# Reshaping a nanobody against a Chryseobacterium D-lactate dehydrogenase

The target was a D-lactate dehydrogenase from Chryseobacterium, possibly a single domain of the enzyme.

Target sequence: MKVIIYNINQEDKKLLALANRKKHKITIITSPLDETTVYFADSKDVVILTDHISPEIIELLSSLNIKYLLFDSDELSPAETSLIKNKGFTFIQIKNSDQKPKAFQIIDILDEWEKSDKDHSERK

Starting nanobody (VHH) sequence: DVQLVESGGGLVHPGGSLRLSCAASGRTFSINVVGWFRQAPGKDREFVAAIYWFGGSTYYADSVQGRFTISRDNDKNSVYLQMNSLKPEDTAVYYCAAVTFSSSSRKPEDYDYWGRGTQVTVSS

This is the structural model for those sequences.
């Protein structure tokens, strides 16, 4: 899948590269997601966020061909969550786990979404 | 939309064991959390256990901690509740439920999809 991630720290970047093993095309933007960086997500399948997202940015993302949102944060309000749902995104929030590092959780989610896309396309 | 079907309920003596299954189908790639709830006659539906679909973090009600184990089989899109050391007060209809929209609540109103329930009876 074509993936873009914003505002990732250096340790998580290294862990993600190890877990990914060149499987997904991951573009890393070291800056936050805002109105000046949002259009780097154009033509991506997945946007990964490590911080709060404004309603304005959710609206801008909905104007792109983004299907999946992945949040490494617990800070979504009910209003933000409802907006994401109403725009038709599929989204998952990552939780901290002693059993599995976040980087490997991210790859498991990307693998599941890729499998679902292939199954949907092949049903025809 | 997600469909959930529970199975494995029945009658068991105190101290016995049962394994409940919850089979998920439909848009399973959108599941954040799967939980088990139970409702005894004349009581409110109460939280039993939850598992994060990815990452595998688990949470339990105090009344079942150490006796019940929730687990997931990703290959079969199934969640299991292993119930050991069953007590008469565990008698209830057990419901499987899924959150596709938020991962932050143990309240029934935060769950988007529900199964029909399976009866568990613990009696001499």
């Amino acid at each position: 899948m074509k993936v873009i991630i914003y505002n990732i720290n250096q340790e998580d970047k290294k862990l993600l590269a190890l877990a990914n093993r060149k499987k997904h095309k991951i573009t890393i933007i070291t800056s936050p997601l805002d109105e000046t960086t949002v259009y780097f997500a154009d033509s991506k399948d997945v946007v990964i966020l490590t911080d709060h997202i404004s309603p304005e940015i959710i609206e801008l993302l909905s104007s792109l061909n983004i299907k999946y949102l992945l949040f490494d944060s617990d800070e979504l309000s009910p209003a933000e969550t409802s907006l994401i749902k109403n725009k038709g995104f599929t989204f998952i929030q990552i939780k901290n786990s002693d059993q599995k590092p976040k980087a490997f959780q991210i790859i498991d989610i990307l693998d599941e979404w890729e499998k679902s896309d292939k199954d949907h396309s092949e049903r025809k | 939309d997600v469909q959930l079907v529970e199975s494995g309920g029945g009658l068991v003596h105190p101290g016995g064991s049962l394994r409940l299954s919850c089979a998920a189908s439909g848009r399973t790639f959108s599941i954040n959390v799967v939980g088990w709830f139970r409702q005894a006659p004349g009581k409110d539906r109460e939280f039993v256990a939850a598992i994060y679909w990815f990452g595998g973090s688990t949470y339990y009600a105090d009344s079942v901690q150490g006796r019940f184990t929730i687990s997931r089989d990703n290959d079969k899109n199934s969640v299991y509740l292993q119930m050991n050391s069953l007590k008469p007060e565990d008698t209830a209809v057990y419901y499987c439920a899924a959150v596709t929209f938020s991962s932050s609540s143990r309240k029934p109103e935060d769950y988007d999809y529900w199964g029909r329930g399976t009866q568990v009876t613990v009696s001499s």

The site centred on the target's T90–Q93 strand and the following K95–K100 loop, along with helical residues including K85 and several from Q105 to D119. Numbering is sequential along each chain and follows no antibody scheme.

All structures were predictions, and every binding outcome was computed from them rather than measured. The starting nanobody could not be placed reliably on the target.

## Round 1: G55→A

With G55→A installed in CDR2, the nanobody was predicted to bind better and became the current lead. A55 rested against target K95, and its backbone hydrogen-bonded to target S97. The methyl group may have added packing while steadying the loop, though there was no dependable starting pose for comparison.

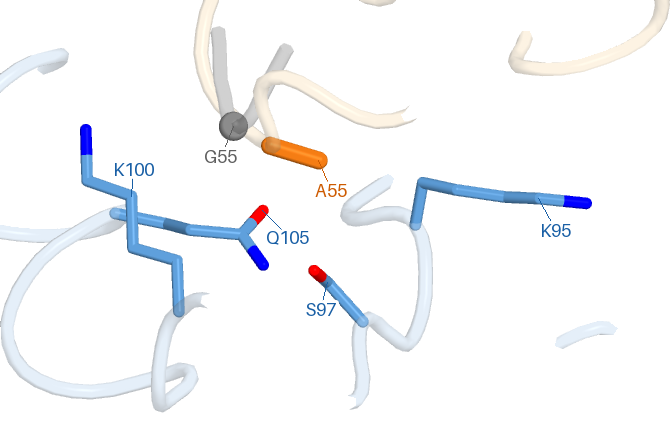
G55→A is shown with the old residue in gray, the new one in orange, and target K95, S97, K100 and Q105 in blue. Throughout, dashed lines are the polar contacts of just the one model drawn; the description keeps to bonds found in a majority of the models.

## Round 2: R27→Y and S57→D

The variant carrying R27→Y and S57→D was judged better in predicted binding, and both replacements were kept. In CDR1, R27 had grazed target T90, while Y27 found no consistent partner at this stage. In CDR2, D57 preserved serine's hydrogen bond to target S97 and added packing against Q99. Binder Y59 also gained a hydrogen bond to target K95. Aspartate plausibly suited this lysine-bearing loop, but neither replacement could be credited alone.

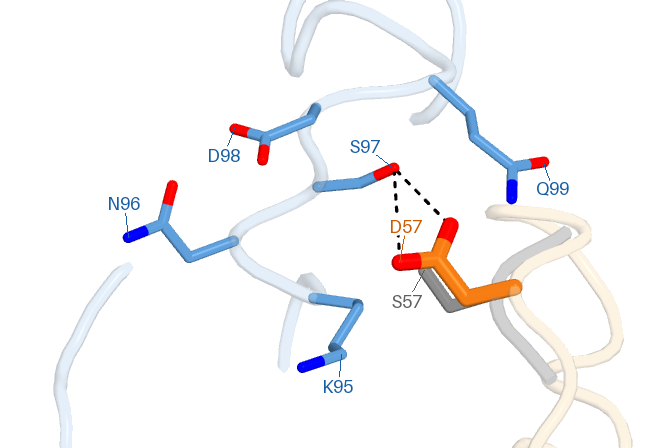
S57→D is shown beside target K95, S97 and Q99.

## Round 3: F101→G

With F101→G in CDR3, the design ranked far above the current lead in predicted binding and replaced it. The phenylalanine had packed against target L76, F91 and Q93. Glycine instead made a backbone-to-backbone hydrogen bond with Q93, and binder T100 gained two hydrogen bonds to target K85. Removing the ring probably let the main chain approach the target strand.

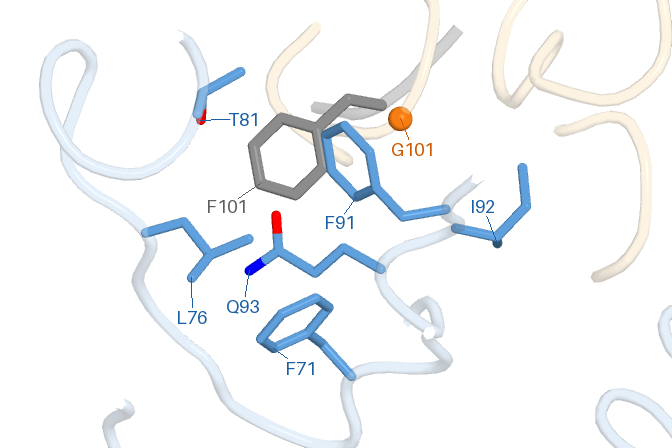
F101→G is shown with target L76, F91 and Q93.

## Round 4: G101→P

With G101→P installed, predicted binding was far weaker, so glycine stayed. Proline lay against target T81 and K85, but the backbone bond to Q93 disappeared, as did binder T100's bonds to K85. New packing elsewhere, including binder F29 against target T90 and W113, did not compensate. Proline lacks an amide hydrogen and restricts the backbone, and either feature could have spoiled the pairing.

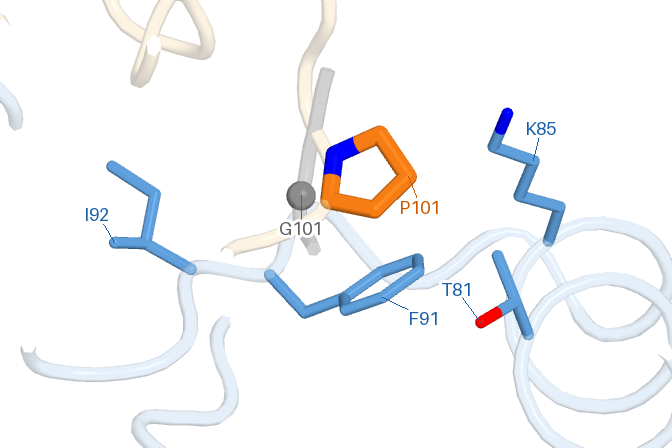
G101→P is shown with target T81, K85, F91 and I92.

## Round 5: N32→I and F54→N

The variant combining N32→I and F54→N was judged far worse in predicted binding and was dropped. It had no reliable placement. In the current lead, N32 of CDR1 touched target I92 and hydrogen-bonded to the Q93 backbone, while F54 of CDR2 covered target I92, D108, I109 and E112. Isoleucine removed a polar amide and asparagine removed a broad nonpolar face, so either could have been responsible.

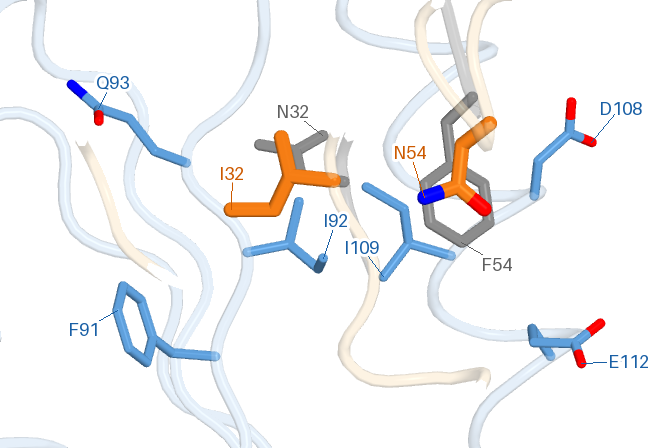
N32→I and F54→N are laid onto the earlier pose, near target I92, Q93, I109 and E112.

## Round 6: Y52→L

With Y52→L in CDR2, modelled binding fell far below that of the current lead, and tyrosine was retained. Y52 had leaned on target K95, whereas the leucine variant lacked a convincing pose. An aromatic face can support a lysine's long side chain, which a smaller, branched leucine may have done poorly.

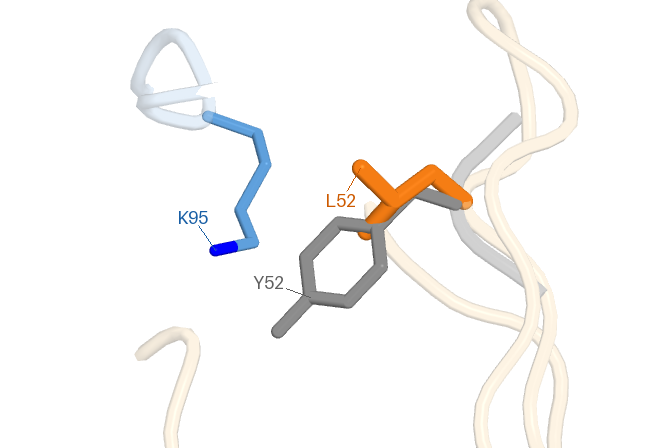
Y52→L is laid onto the earlier pose beside target K95.

## Round 7: S30→E and D57→L

With S30→E and D57→L installed, the nanobody was predicted to be a far inferior binder, and neither was kept. S30 in CDR1 had only brushed target T90, F91 and I92, while D57 had hydrogen-bonded to target S97. The variant could not be positioned with confidence. Leucine's side chain cannot make that bond, and glutamate may have crowded the strand, but the two effects were not separated.

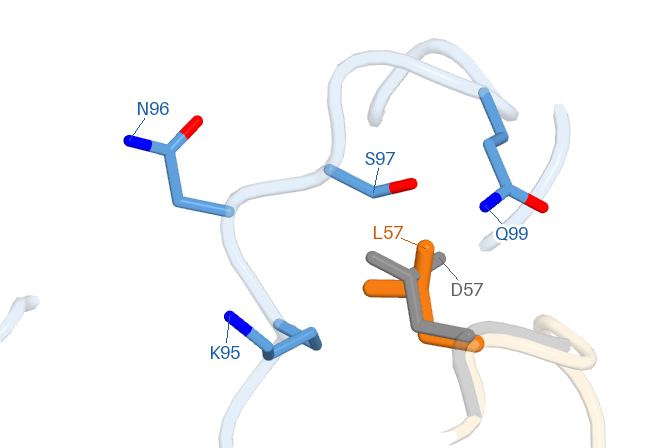
D57→L is overlaid on the earlier pose near target K95, S97 and Q99.

## Round 8: D57→R

The D57→R variant was compared with the current lead, and its computed binding was far worse, so aspartate remained. No trustworthy pose emerged. The short partner of target S97 had become a long cation near target K95 and K100, suggesting trouble from size, charge or both.

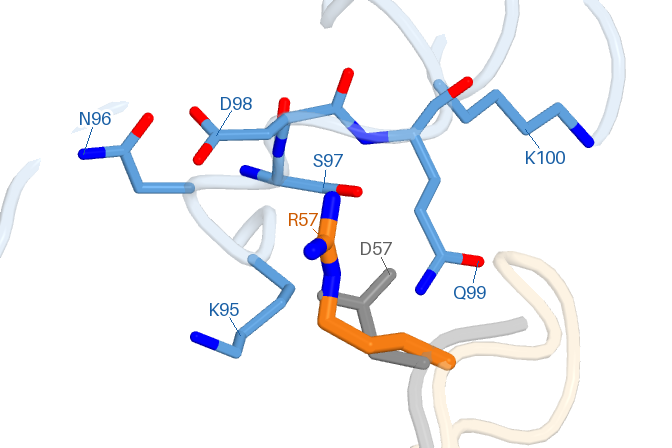
D57→R is overlaid on the earlier pose near target K95, S97 and K100.

## Round 9: F29→Y

With F29→Y in CDR1, the design ranked above the current lead in predicted binding and took its place. Like phenylalanine, Y29 contacted target S116 and made a backbone hydrogen bond to W113. It also packed against target E112 and hydrogen-bonded to D119. The added hydroxyl apparently reached a polar partner on the helix without sacrificing the ring's packing.

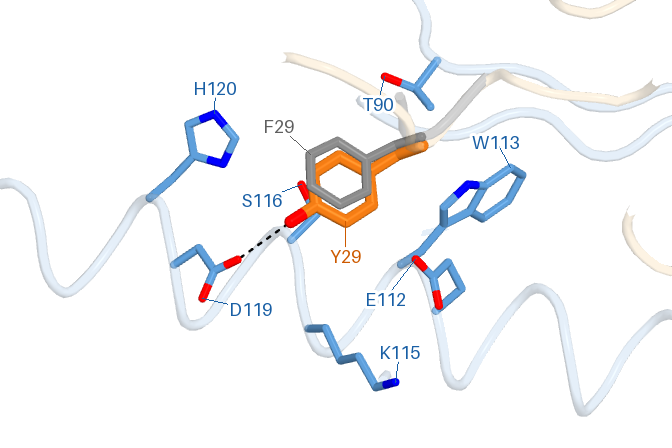
F29→Y is shown with target E112, W113, S116 and D119.

## Round 10: T100→W

With T100→W installed in CDR3, predicted binding was about equivalent, and threonine stayed. Its two hydrogen bonds to target K85 gave way to tryptophan packing against K85 and F91. The added surface seems to have roughly offset the lost bonds.

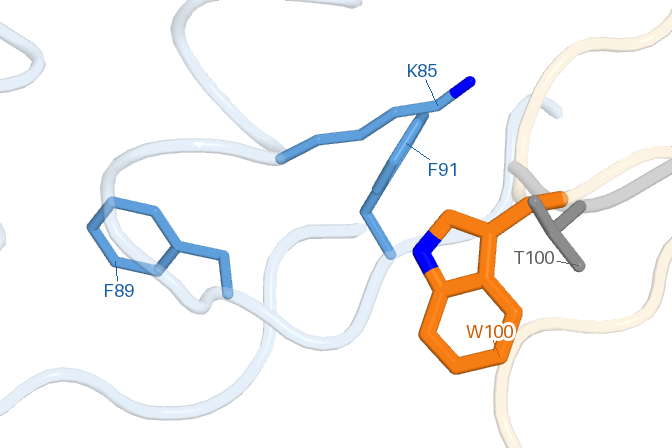
T100→W is shown with target K85, F89 and F91.

## Round 11: S103→D

The S103→D variant was judged similar to the current lead in modelled binding and was not adopted. This CDR3 position kept its backbone hydrogen bond and packing with target Q93 but lost serine's additional hydrogen bond. That suggested the hydroxyl contributed little.

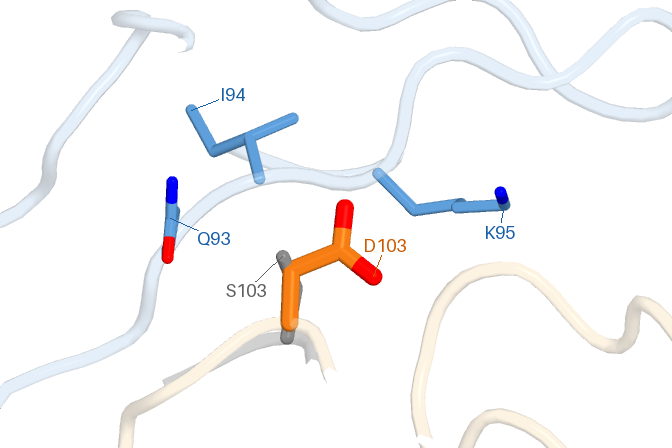
S103→D is shown with target Q93, I94 and K95.

## Round 12: S102→N

With S102→N in CDR3, the design ranked alongside the current lead in predicted binding, so serine was retained. S102 had only skimmed target F91 and Q93, whereas asparagine hydrogen-bonded to target T81. The new bond brought no clear benefit, perhaps because it merely replaced one with water.

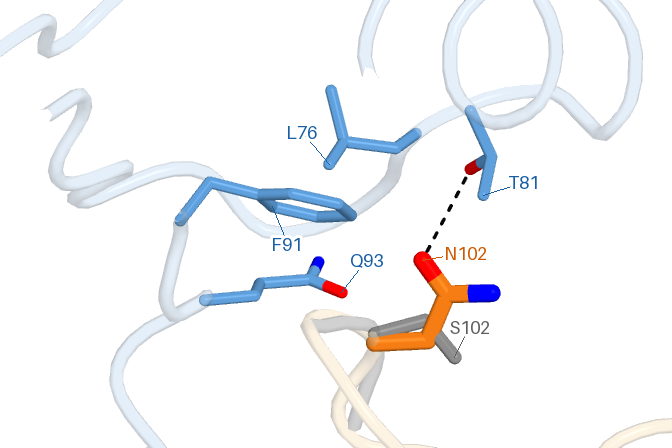
S102→N is shown with target T81, F91 and Q93.

## Round 13: F54→E

With F54→E installed, the nanobody was expected to bind far more weakly, and the replacement was discarded. F54 had bridged target I92 on the strand and D108, I109 and E112 on the helix, with a backbone hydrogen bond to target K100. The variant had no dependable pose. Glutamate probably lost the hydrophobic packing while bringing negative charge close to two acidic residues.

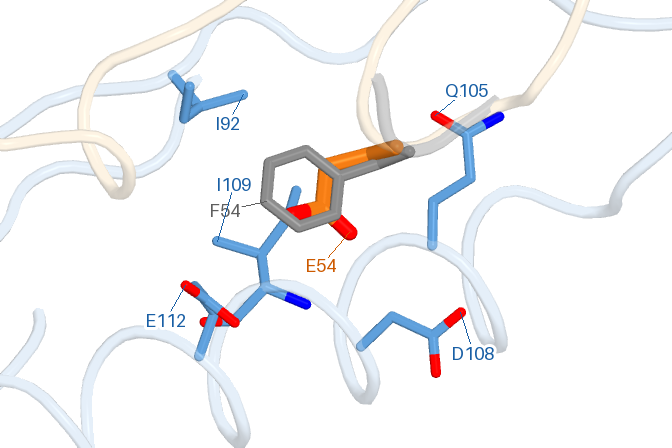
F54→E is laid onto the earlier pose among target I92, D108, I109 and E112.

## Round 14: D57→Y

The D57→Y variant was judged far worse in predicted binding, leaving the current lead unchanged. It could not be placed reliably, although tyrosine could in principle hydrogen-bond to target S97 as aspartate had. Taken with the serine, leucine and arginine designs, this suggested a preference for a short polar side chain.

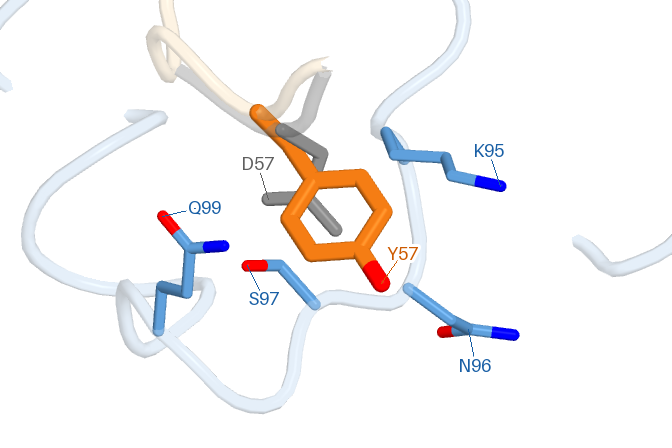
D57→Y is overlaid on the earlier pose near target K95, S97 and Q99.

## Round 15: N32→K

With N32→K, computed binding ranked far below that of the current lead, and asparagine stayed. No convincing complex was obtained. N32 had fitted against target I92 while bonding to the Q93 backbone, and lysine was probably too long, or too costly to bury, to do the same.

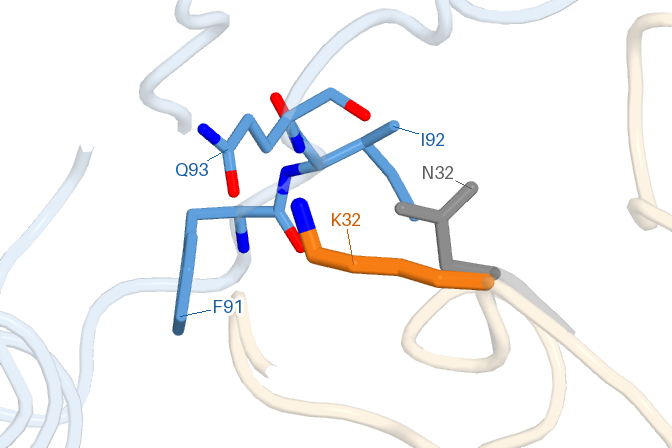
N32→K is laid onto the earlier pose beside target F91, I92 and Q93.

## Round 16: S30→T

With S30→T installed, predicted binding was about the same, and serine was kept. In the current lead, S30 now hydrogen-bonded to the target F91 backbone, whereas threonine only grazed target T90 and I92. Binder Y27 lost the hydrogen bond and packing it had by then acquired with T90, while binder Y29 gained packing against target T90 and W113. These shifts may have balanced out.

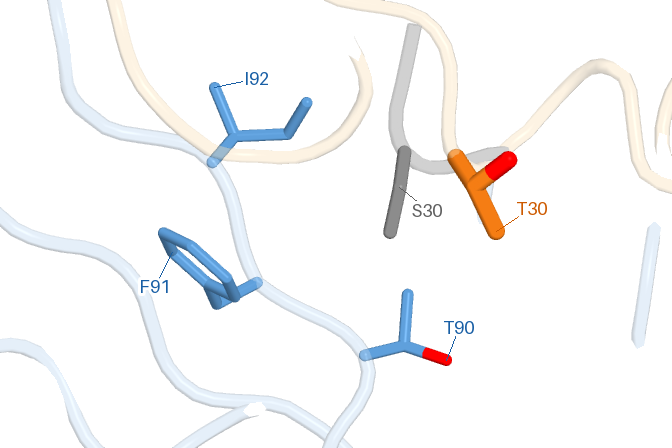
S30→T is shown with target T90, F91 and I92.

## The design with R27→Y, F29→Y, G55→A, S57→D and F101→G

The best design overall came from round 9 and carried these five replacements. Its predicted binding was far better than that of the starting nanobody, and its interface was modelled with confidence.

Final sequence: DVQLVESGGGLVHPGGSLRLSCAASGYTYSINVVGWFRQAPGKDREFVAAIYWFAGDTYYADSVQGRFTISRDNDKNSVYLQMNSLKPEDTAVYYCAAVTGSSSSRKPEDYDYWGRGTQVTVSS

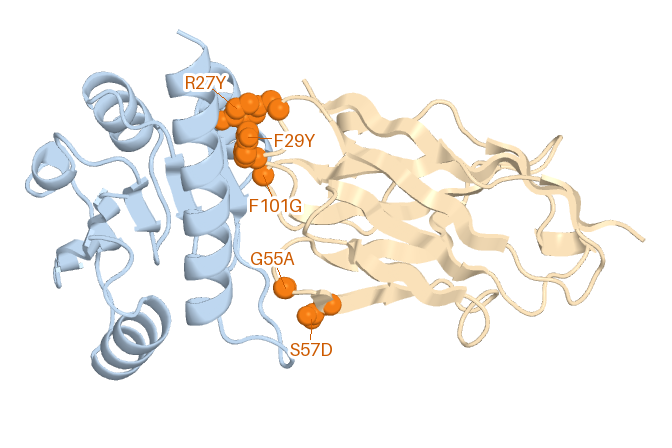
The final complex is shown with the target in pale blue, the binder in pale orange and the side chains that differ from the start as orange spheres.

## What this target wants from a binder

The predictions favored close hydrogen bonding to the target strand, above all at Q93, through glycine at binder position 101, asparagine at 32 and the backbone at 103. They also favored aromatic binder residues: F54 between target I92 and the helix, Y52 against target K95, and Y29 reaching target D119. Beside the target loop, alanine suited position 55, and a short polar residue such as aspartate suited 57.

Binder Y27, Y59 and D112 contacted target T90, K95 and K85 respectively, the last through a salt bridge, but none was tested alone. Binder positions 30, 100, 102 and 103 each tolerated a replacement without clear gain.

The predictions argued against proline or a bulky ring at 101, lysine at 32, leucine at 52, glutamate at 54, and large side chains at 57.